# Recognition of a Cyanophyceae PIN Domain-Containing Protein by a Minibinder

The target is a PIN domain-containing protein from Cyanophyceae.

Target sequence: MRYLLDTDHISFLQRRSGTEYLKLLTRINQYPVDEFAFSIISFHEQVIGVHSFINRAKSTTDVVRGYNLLSEVIQGFSNAHILSFDTQAAETFIQLRKQKVRIATMDLRIASIALSKELILLTRNVRDFQQVPKLVIEDWTI

Starting binder sequence: MNRLILKAKKGLKIYKEYKNSPILDKVLDKKYKVRYSKNYEKDMKKLRKEVKKLIPDKDSELYKYILS

In silico complex, binder last:
Amino acid sequence: MRYLLDTDHISFLQRRSGTEYLKLLTRINQYPVDEFAFSIISFHEQVIGVHSFINRAKSTTDVVRGYNLLSEVIQGFSNAHILSFDTQAAETFIQLRKQKVRIATMDLRIASIALSKELILLTRNVRDFQQVPKLVIEDWTI
Amino acid sequence: MNRLILKAKKGLKIYKEYKNSPILDKVLDKKYKVRYSKNYEKDMKKLRKEVKKLIPDKDSELYKYILS
Repeated sequence: MRYLLDTDHISFLQRRSGTEYLKLLTRINQYPVDEFAFSIISFHEQVIGVHSFINRAKSTTDVVRGYNLLSEVIQGFSNAHILSFDTQAAETFIQLRKQKVRIATMDLRIASIALSKELILLTRNVRDFQQVPKLVIEDWTI
Repeated sequence: MNRLILKAKKGLKIYKEYKNSPILDKVLDKKYKVRYSKNYEKDMKKLRKEVKKLIPDKDSELYKYILS
């Protein structure tokens, strides 16, 4: 296990189209499946998005579709290496806050998981994640 | 094995076979957008008809990949 996908890279895997997806696809095919992990934080972010869809629903058809979207999030993450925000990640998060690393809380949680497990973070948000000391970042969509 | 990673591994074979087909990209982009449509059943029905016209062999790897 070597790579942690940020939410944006997971979204490109779900999108399955465009130049960015093709570049990501080509790089993923160079490694065994077991080299890749997702985080519980990315699952949480996709659930928040589906919750917003359901919360705005005005019809029974939209509510049914909303819960189908929730099922699709579950299925997209099934059988993945899903990394938790465990005690080691929480300790890393606290140390990064003490160092005054000021990125969005959900991003800092993802970075903390990556650092605590010594993983390379795959993200398009290089500018924000570069602020995290010792974090190794790559963008496989370019 | 995770479904998204497995689809990515299968997808490279299909993209190479169809040599970066603009039709493949366009249809998959539509499928992704339909995923969040409030008129899902109607929009998905239209998409299936479009795919059937473009790829008449329902047993082909391409047809199955698009609709998986």

All structures and binding effects described here come from computation rather than measurement.

## 1. Asparagine 20 to leucine

In a word, the predicted effect of mutating binder asparagine 20 to leucine is neutral. Asn20, in a loop, only grazes target Leu22, and leucine finds no steady partner. Binder Arg3 loses its hydrogen bond to target Gln75 at no evident cost. Asn20 stays.

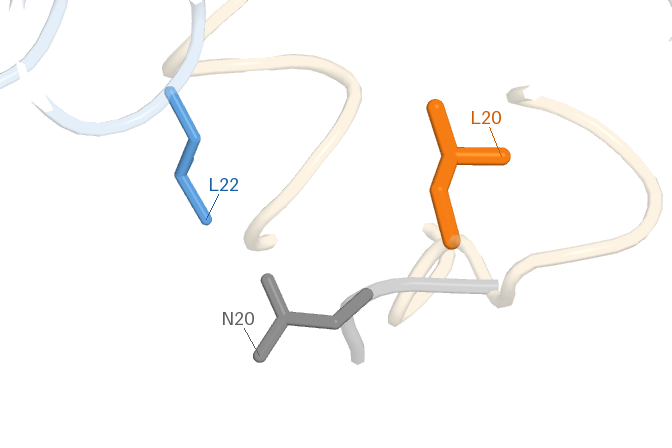
Asparagine 20 to leucine near target Leu22, with the old side chain gray, the new one orange and target residues blue. Each close-up shows one of several predicted models, with close polar atoms joined by dashes; some don't hold up in repeat predictions, and the text doesn't count them.

## 2. Isoleucine 66 to tryptophan

The likely effect of isoleucine 66 to tryptophan, in helix 4, is that modelled binding gets neither stronger nor weaker. Both residues merely brush target Arg16, so the large ring seems to add little. The mutation is dropped.

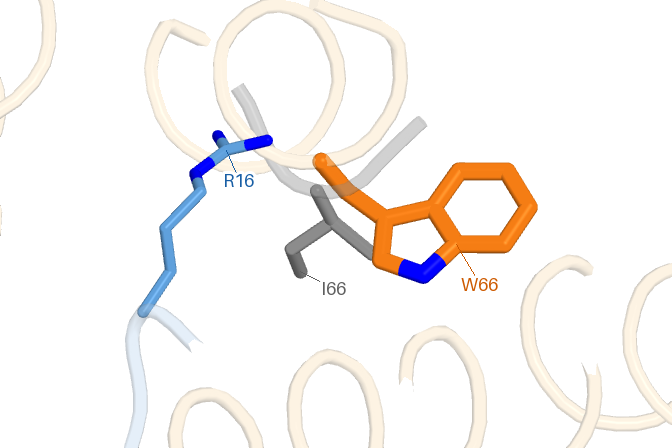
Isoleucine 66 to tryptophan, beside target Arg16.

## 3. Leucine 12 to serine, tyrosine 40 to isoleucine

For leucine 12 to serine with tyrosine 40 to isoleucine, the prediction is brief: much worse binding. Leu12 in helix 1 rests against target Leu25 and Asn29, and Tyr40 in helix 3 against target Arg65. The mutant cannot be placed reliably on the target. Shrinking both side chains plausibly removes packing, but their effects cannot be separated. Neither mutation is kept.

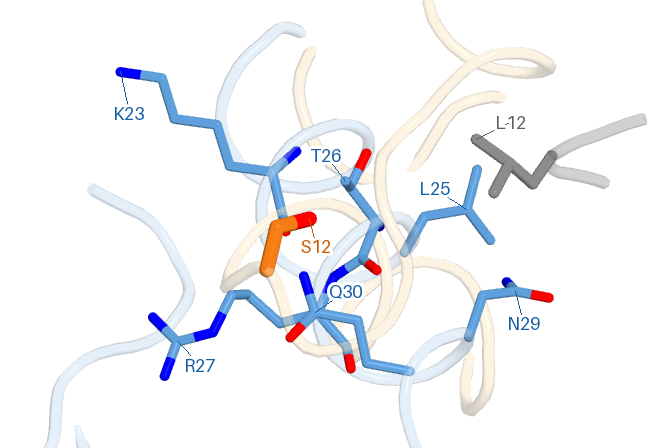
Leucine 12 to serine, laid onto the earlier design's pose near target Leu25, Thr26 and Asn29.

## 4. Isoleucine 66 to leucine

The isoleucine 66 to leucine mutant's predicted affinity stays level with the best design so far. Leucine, like isoleucine and tryptophan, hardly reaches target Arg16, suggesting a peripheral position indifferent to hydrophobic shape. Ile66 remains.

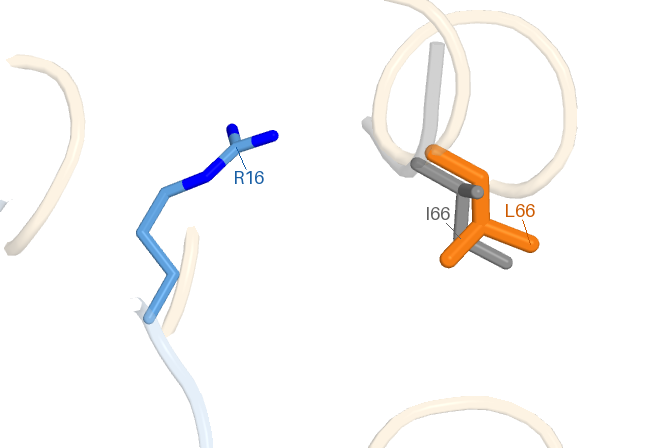
Isoleucine 66 to leucine, beside target Arg16.

## 5. Lysine 31 to arginine

One word sums up the prediction for lysine 31 to arginine: better. Both side chains, on helix 2, hold a positive charge near the equally positive target Arg16, and binder Lys7 stops packing against that residue. These contacts do not explain the gain. The mutant becomes the best design so far.

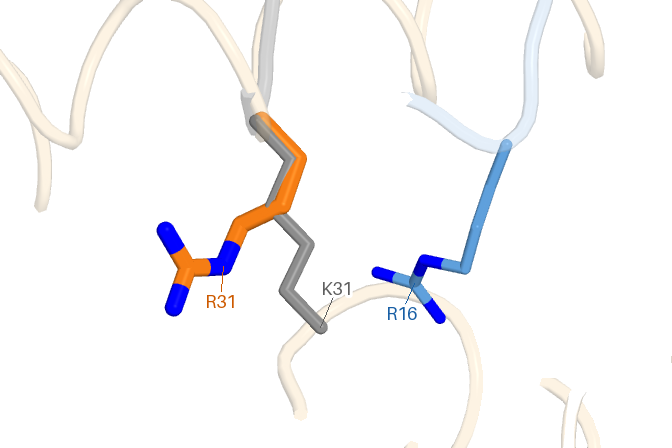
Lysine 31 to arginine, beside target Arg16.

## 6. Tyrosine 15 to arginine, tyrosine 32 to phenylalanine

The expected effect of tyrosine 15 to arginine with tyrosine 32 to phenylalanine is stronger binding. In helix 1, the new arginine preserves tyrosine's hydrogen bond to the backbone of target Arg16 and its packing against target Leu22. In helix 2, Phe32 still lies against target Gln14 and Arg15, so the hydroxyl appears dispensable.

Elsewhere, binder Asn2 trades hydrogen bonds to target Gly76 and Ser78 for a backbone bond to Asn79. Neither mutation can be credited alone, and both are carried forward.

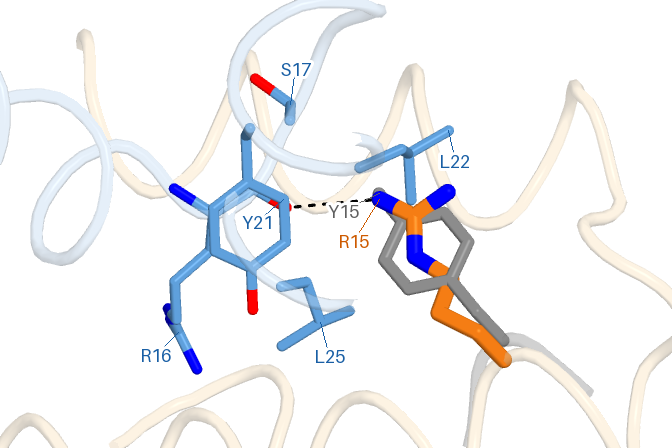
Tyrosine 15 to arginine, among target Arg16, Tyr21, Leu22 and Leu25.

## 7. Leucine 12 to arginine

The short version for leucine 12 to arginine: far worse predicted binding. Where leucine packs against target Leu25 and Asn29, arginine leaves no dependable bound arrangement. A charged group is probably costly to bury against this partly hydrophobic patch. Leu12 is retained.

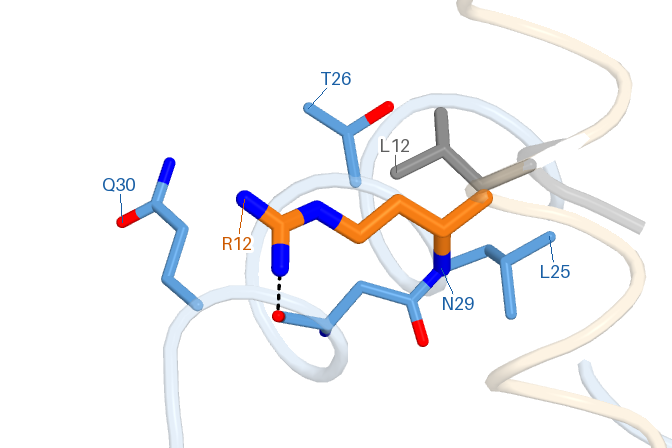
Leucine 12 to arginine, near target Leu25, Thr26, Asn29 and Gln30.

## 8. Aspartate 25 to asparagine

The aspartate 25 to asparagine mutant's computed affinity sinks below the best design so far. Asp25, in helix 2, touches target Ser17 and hydrogen-bonds to the backbone of Gly18. Asparagine keeps only the hydrogen bond. A neutral amide may suit this loop, with its neighboring arginines, less well than a carboxylate. Asp25 stays.

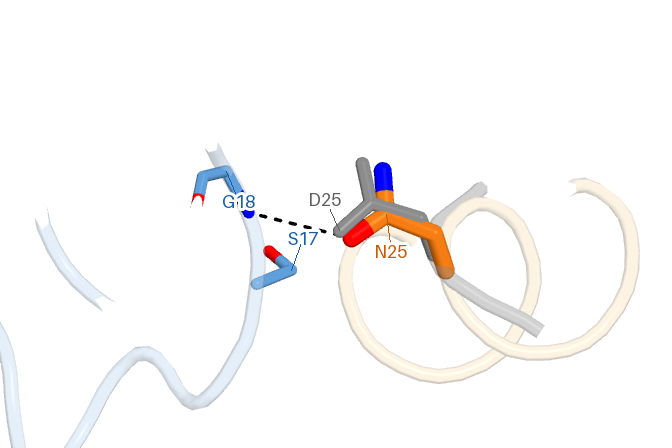
Aspartate 25 to asparagine, beside target Ser17 and Gly18.

## 9. Lysine 9 to glutamate

In a word, lysine 9 to glutamate is predicted to be worse. From helix 1, Lys9 hydrogen-bonds to the backbones of target Ile28 and Tyr31 and packs against Asn29 and Val33. Glutamate retains only the Asn29 contact. Lysine probably caps the exposed carbonyls at the end of a target helix, which a carboxylate cannot do. The mutation is discarded.

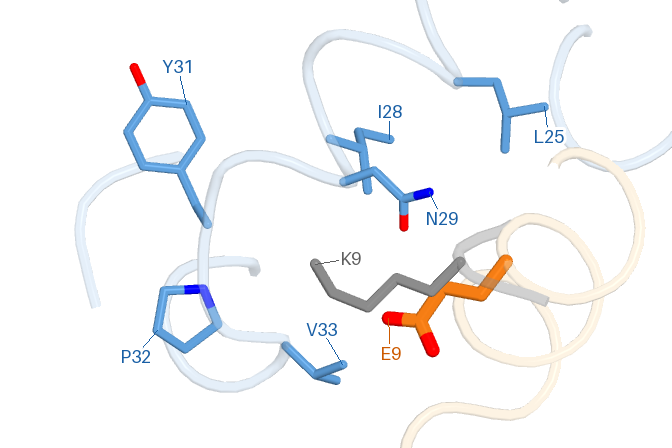
Lysine 9 to glutamate, near target Ile28, Asn29, Tyr31 and Val33.

## 10. Asparagine 2 to glutamate, tyrosine 65 to phenylalanine

The modelled effect of asparagine 2 to glutamate with tyrosine 65 to phenylalanine is that binding gets much weaker. Asn2, in the opening loop, packs against target Phe38 and Ala80 and forms a backbone hydrogen bond with Asn79; glutamate only skims the surface. In helix 4, Phe65 keeps its contacts with target Arg16 but lacks the hydroxyl that bonds to target Tyr21. Either loss could contribute, and neither mutation is adopted.

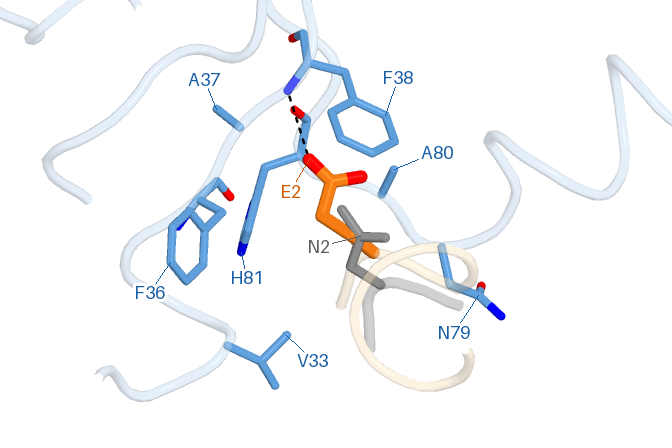
Asparagine 2 to glutamate, near target Val33, Phe38, Asn79 and Ala80.

## 11. Arginine 15 to valine

In short, arginine 15 to valine is expected to bind far worse. Valine loses both the hydrogen bond to the backbone of target Arg16 and the packing against target Leu22. It is presumably too short, and its side chain has no donor. The hydrogen bond from binder Asp29 to target Ser17 also disappears. The arginine stays.

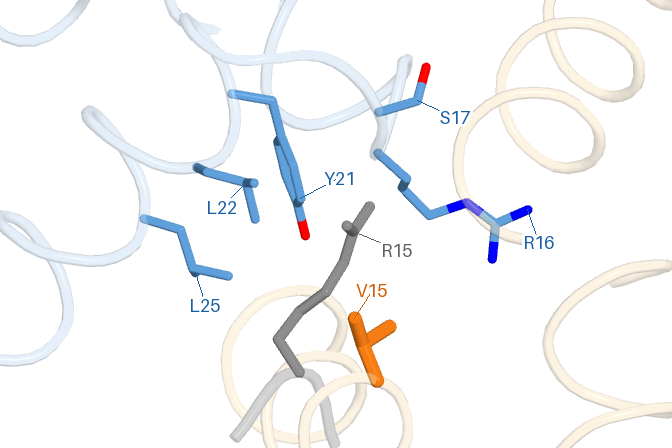
Arginine 15 to valine, near target Arg16, Ser17 and Leu22.

## 12. Arginine 35 to glycine

The arginine 35 to glycine mutant's predicted affinity falls below the best design so far. Arg35, in helix 2, forms a salt bridge with target Glu72 and packs against it and Leu69. Glycine preserves only the backbone hydrogen bond to target Arg65. The lost side-chain contacts are the likely cause, and glycine may also loosen the helix. Arg35 is retained.

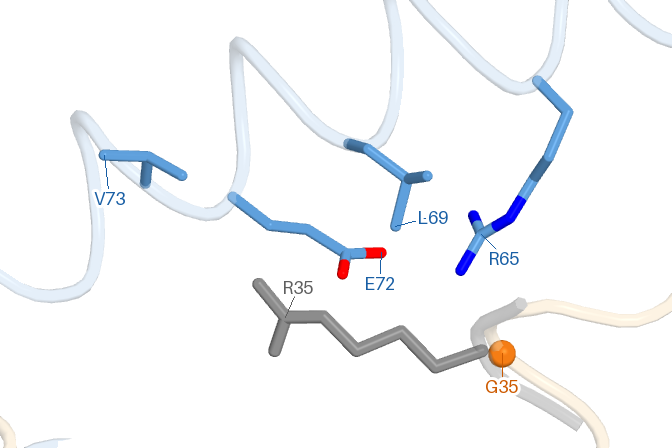
Arginine 35 to glycine, near target Arg65, Leu69 and Glu72.

## 13. Leucine 12 to phenylalanine

Put in one word, the prediction for leucine 12 to phenylalanine is better. The ring maintains leucine's contacts with target Leu25 and Asn29 and extends to Thr26. A broader nonpolar side chain seems to cover this helix face more fully, without the charge that arginine brings. This mutant is now the best design so far.

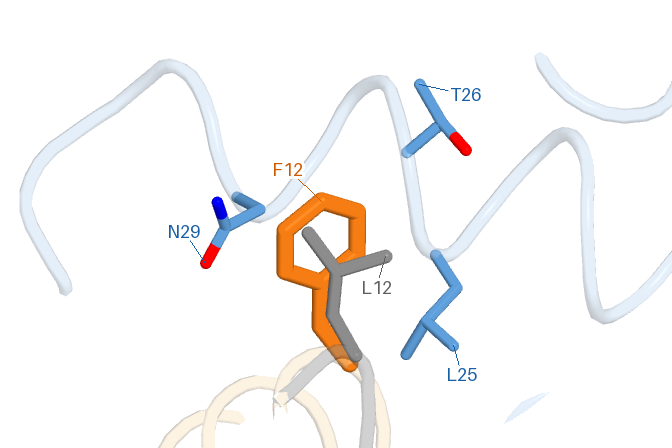
Leucine 12 to phenylalanine, against target Leu25, Thr26 and Asn29.

## 14. Arginine 15 to methionine

The expected effect of arginine 15 to methionine is weaker binding. Methionine holds neither target Arg16 nor Leu22, and binder Asp29 again loses target Ser17. Length alone appears insufficient: tyrosine and arginine can both donate a hydrogen bond to the target backbone, while the valine and methionine side chains cannot. The arginine remains.

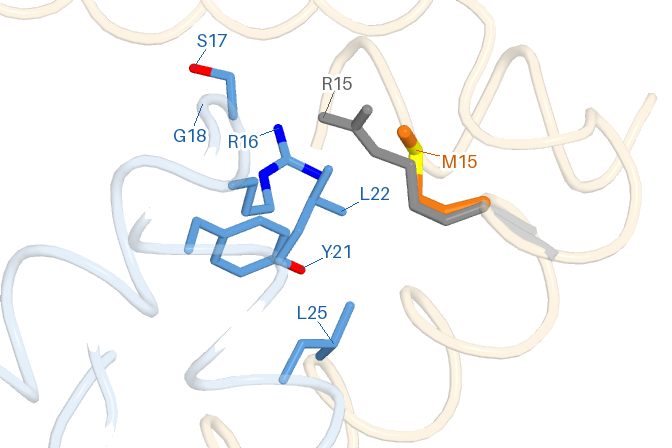
Arginine 15 to methionine, near target Arg16, Ser17 and Leu22.

## 15. Aspartate 25 to glutamate

The short version for aspartate 25 to glutamate: worse predicted binding. Glutamate keeps the charge and the contacts with target Ser17 and Gly18, but binder Asp29 loses its hydrogen bond to Ser17. The extra methylene may disturb the local fit. Together with the asparagine result, this suggests that both charge and length matter. Asp25 stays.

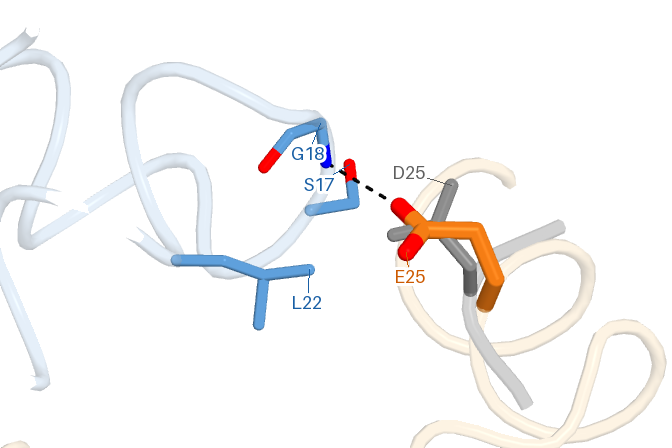
Aspartate 25 to glutamate, near target Ser17, Gly18 and Leu22.

## 16. Leucine 28 to tyrosine

The leucine 28 to tyrosine mutant's modelled affinity drops far below the best design so far. Leu28, in helix 2, lightly touches target Arg15, Arg16 and Ser17, whereas tyrosine packs against Arg16. Crowding is conceivable, but the contacts do not account for so large a loss. The mutation is dropped.

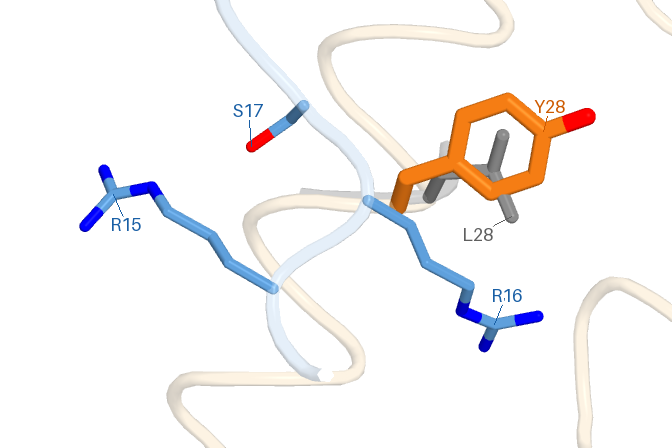
Leucine 28 to tyrosine, near target Arg15, Arg16 and Ser17.

## The final design

The best design overall is mutant 13, which combines leucine 12 to phenylalanine, tyrosine 15 to arginine, lysine 31 to arginine and tyrosine 32 to phenylalanine. It is predicted to bind far better than the starting design, with a confidently modelled interface.

Final binder sequence: MNRLILKAKKGFKIRKEYKNSPILDKVLDKRFKVRYSKNYEKDMKKLRKEVKKLIPDKDSELYKYILS

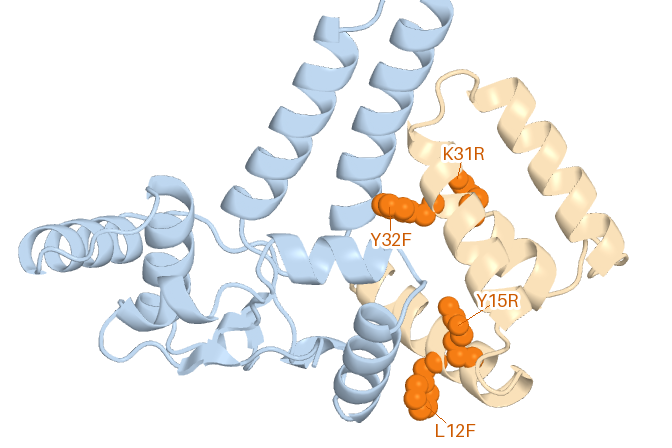
The final complex, with the target pale blue, the binder pale orange and the side chains that differ from the start as orange spheres.

## What the target wants from a binder

Along binder helix 1, the predictions favor a large nonpolar residue at position 12, with phenylalanine the best tested. They favor long hydrogen-bond donors that reach the target backbone at positions 9 (lysine) and 15 (arginine or tyrosine). In helix 2, they favor aspartate at 25, leucine at 28, arginine at 31 and an arginine at 35 to pair with target Glu72. Both aromatics tried at 32 maintain its packing.

Binder Asn2, Tyr40 and Tyr65 are prudent to keep, although each is tested only alongside another mutation. Binder Leu4 and Ile5 supply hydrophobic packing but are untested, while positions 20 and 66 tolerate the substitutions tried.

The predictions argue against glutamate at 9, arginine at 12, nonpolar side chains at 15, even conservative changes at 25, tyrosine at 28 and glycine at 35.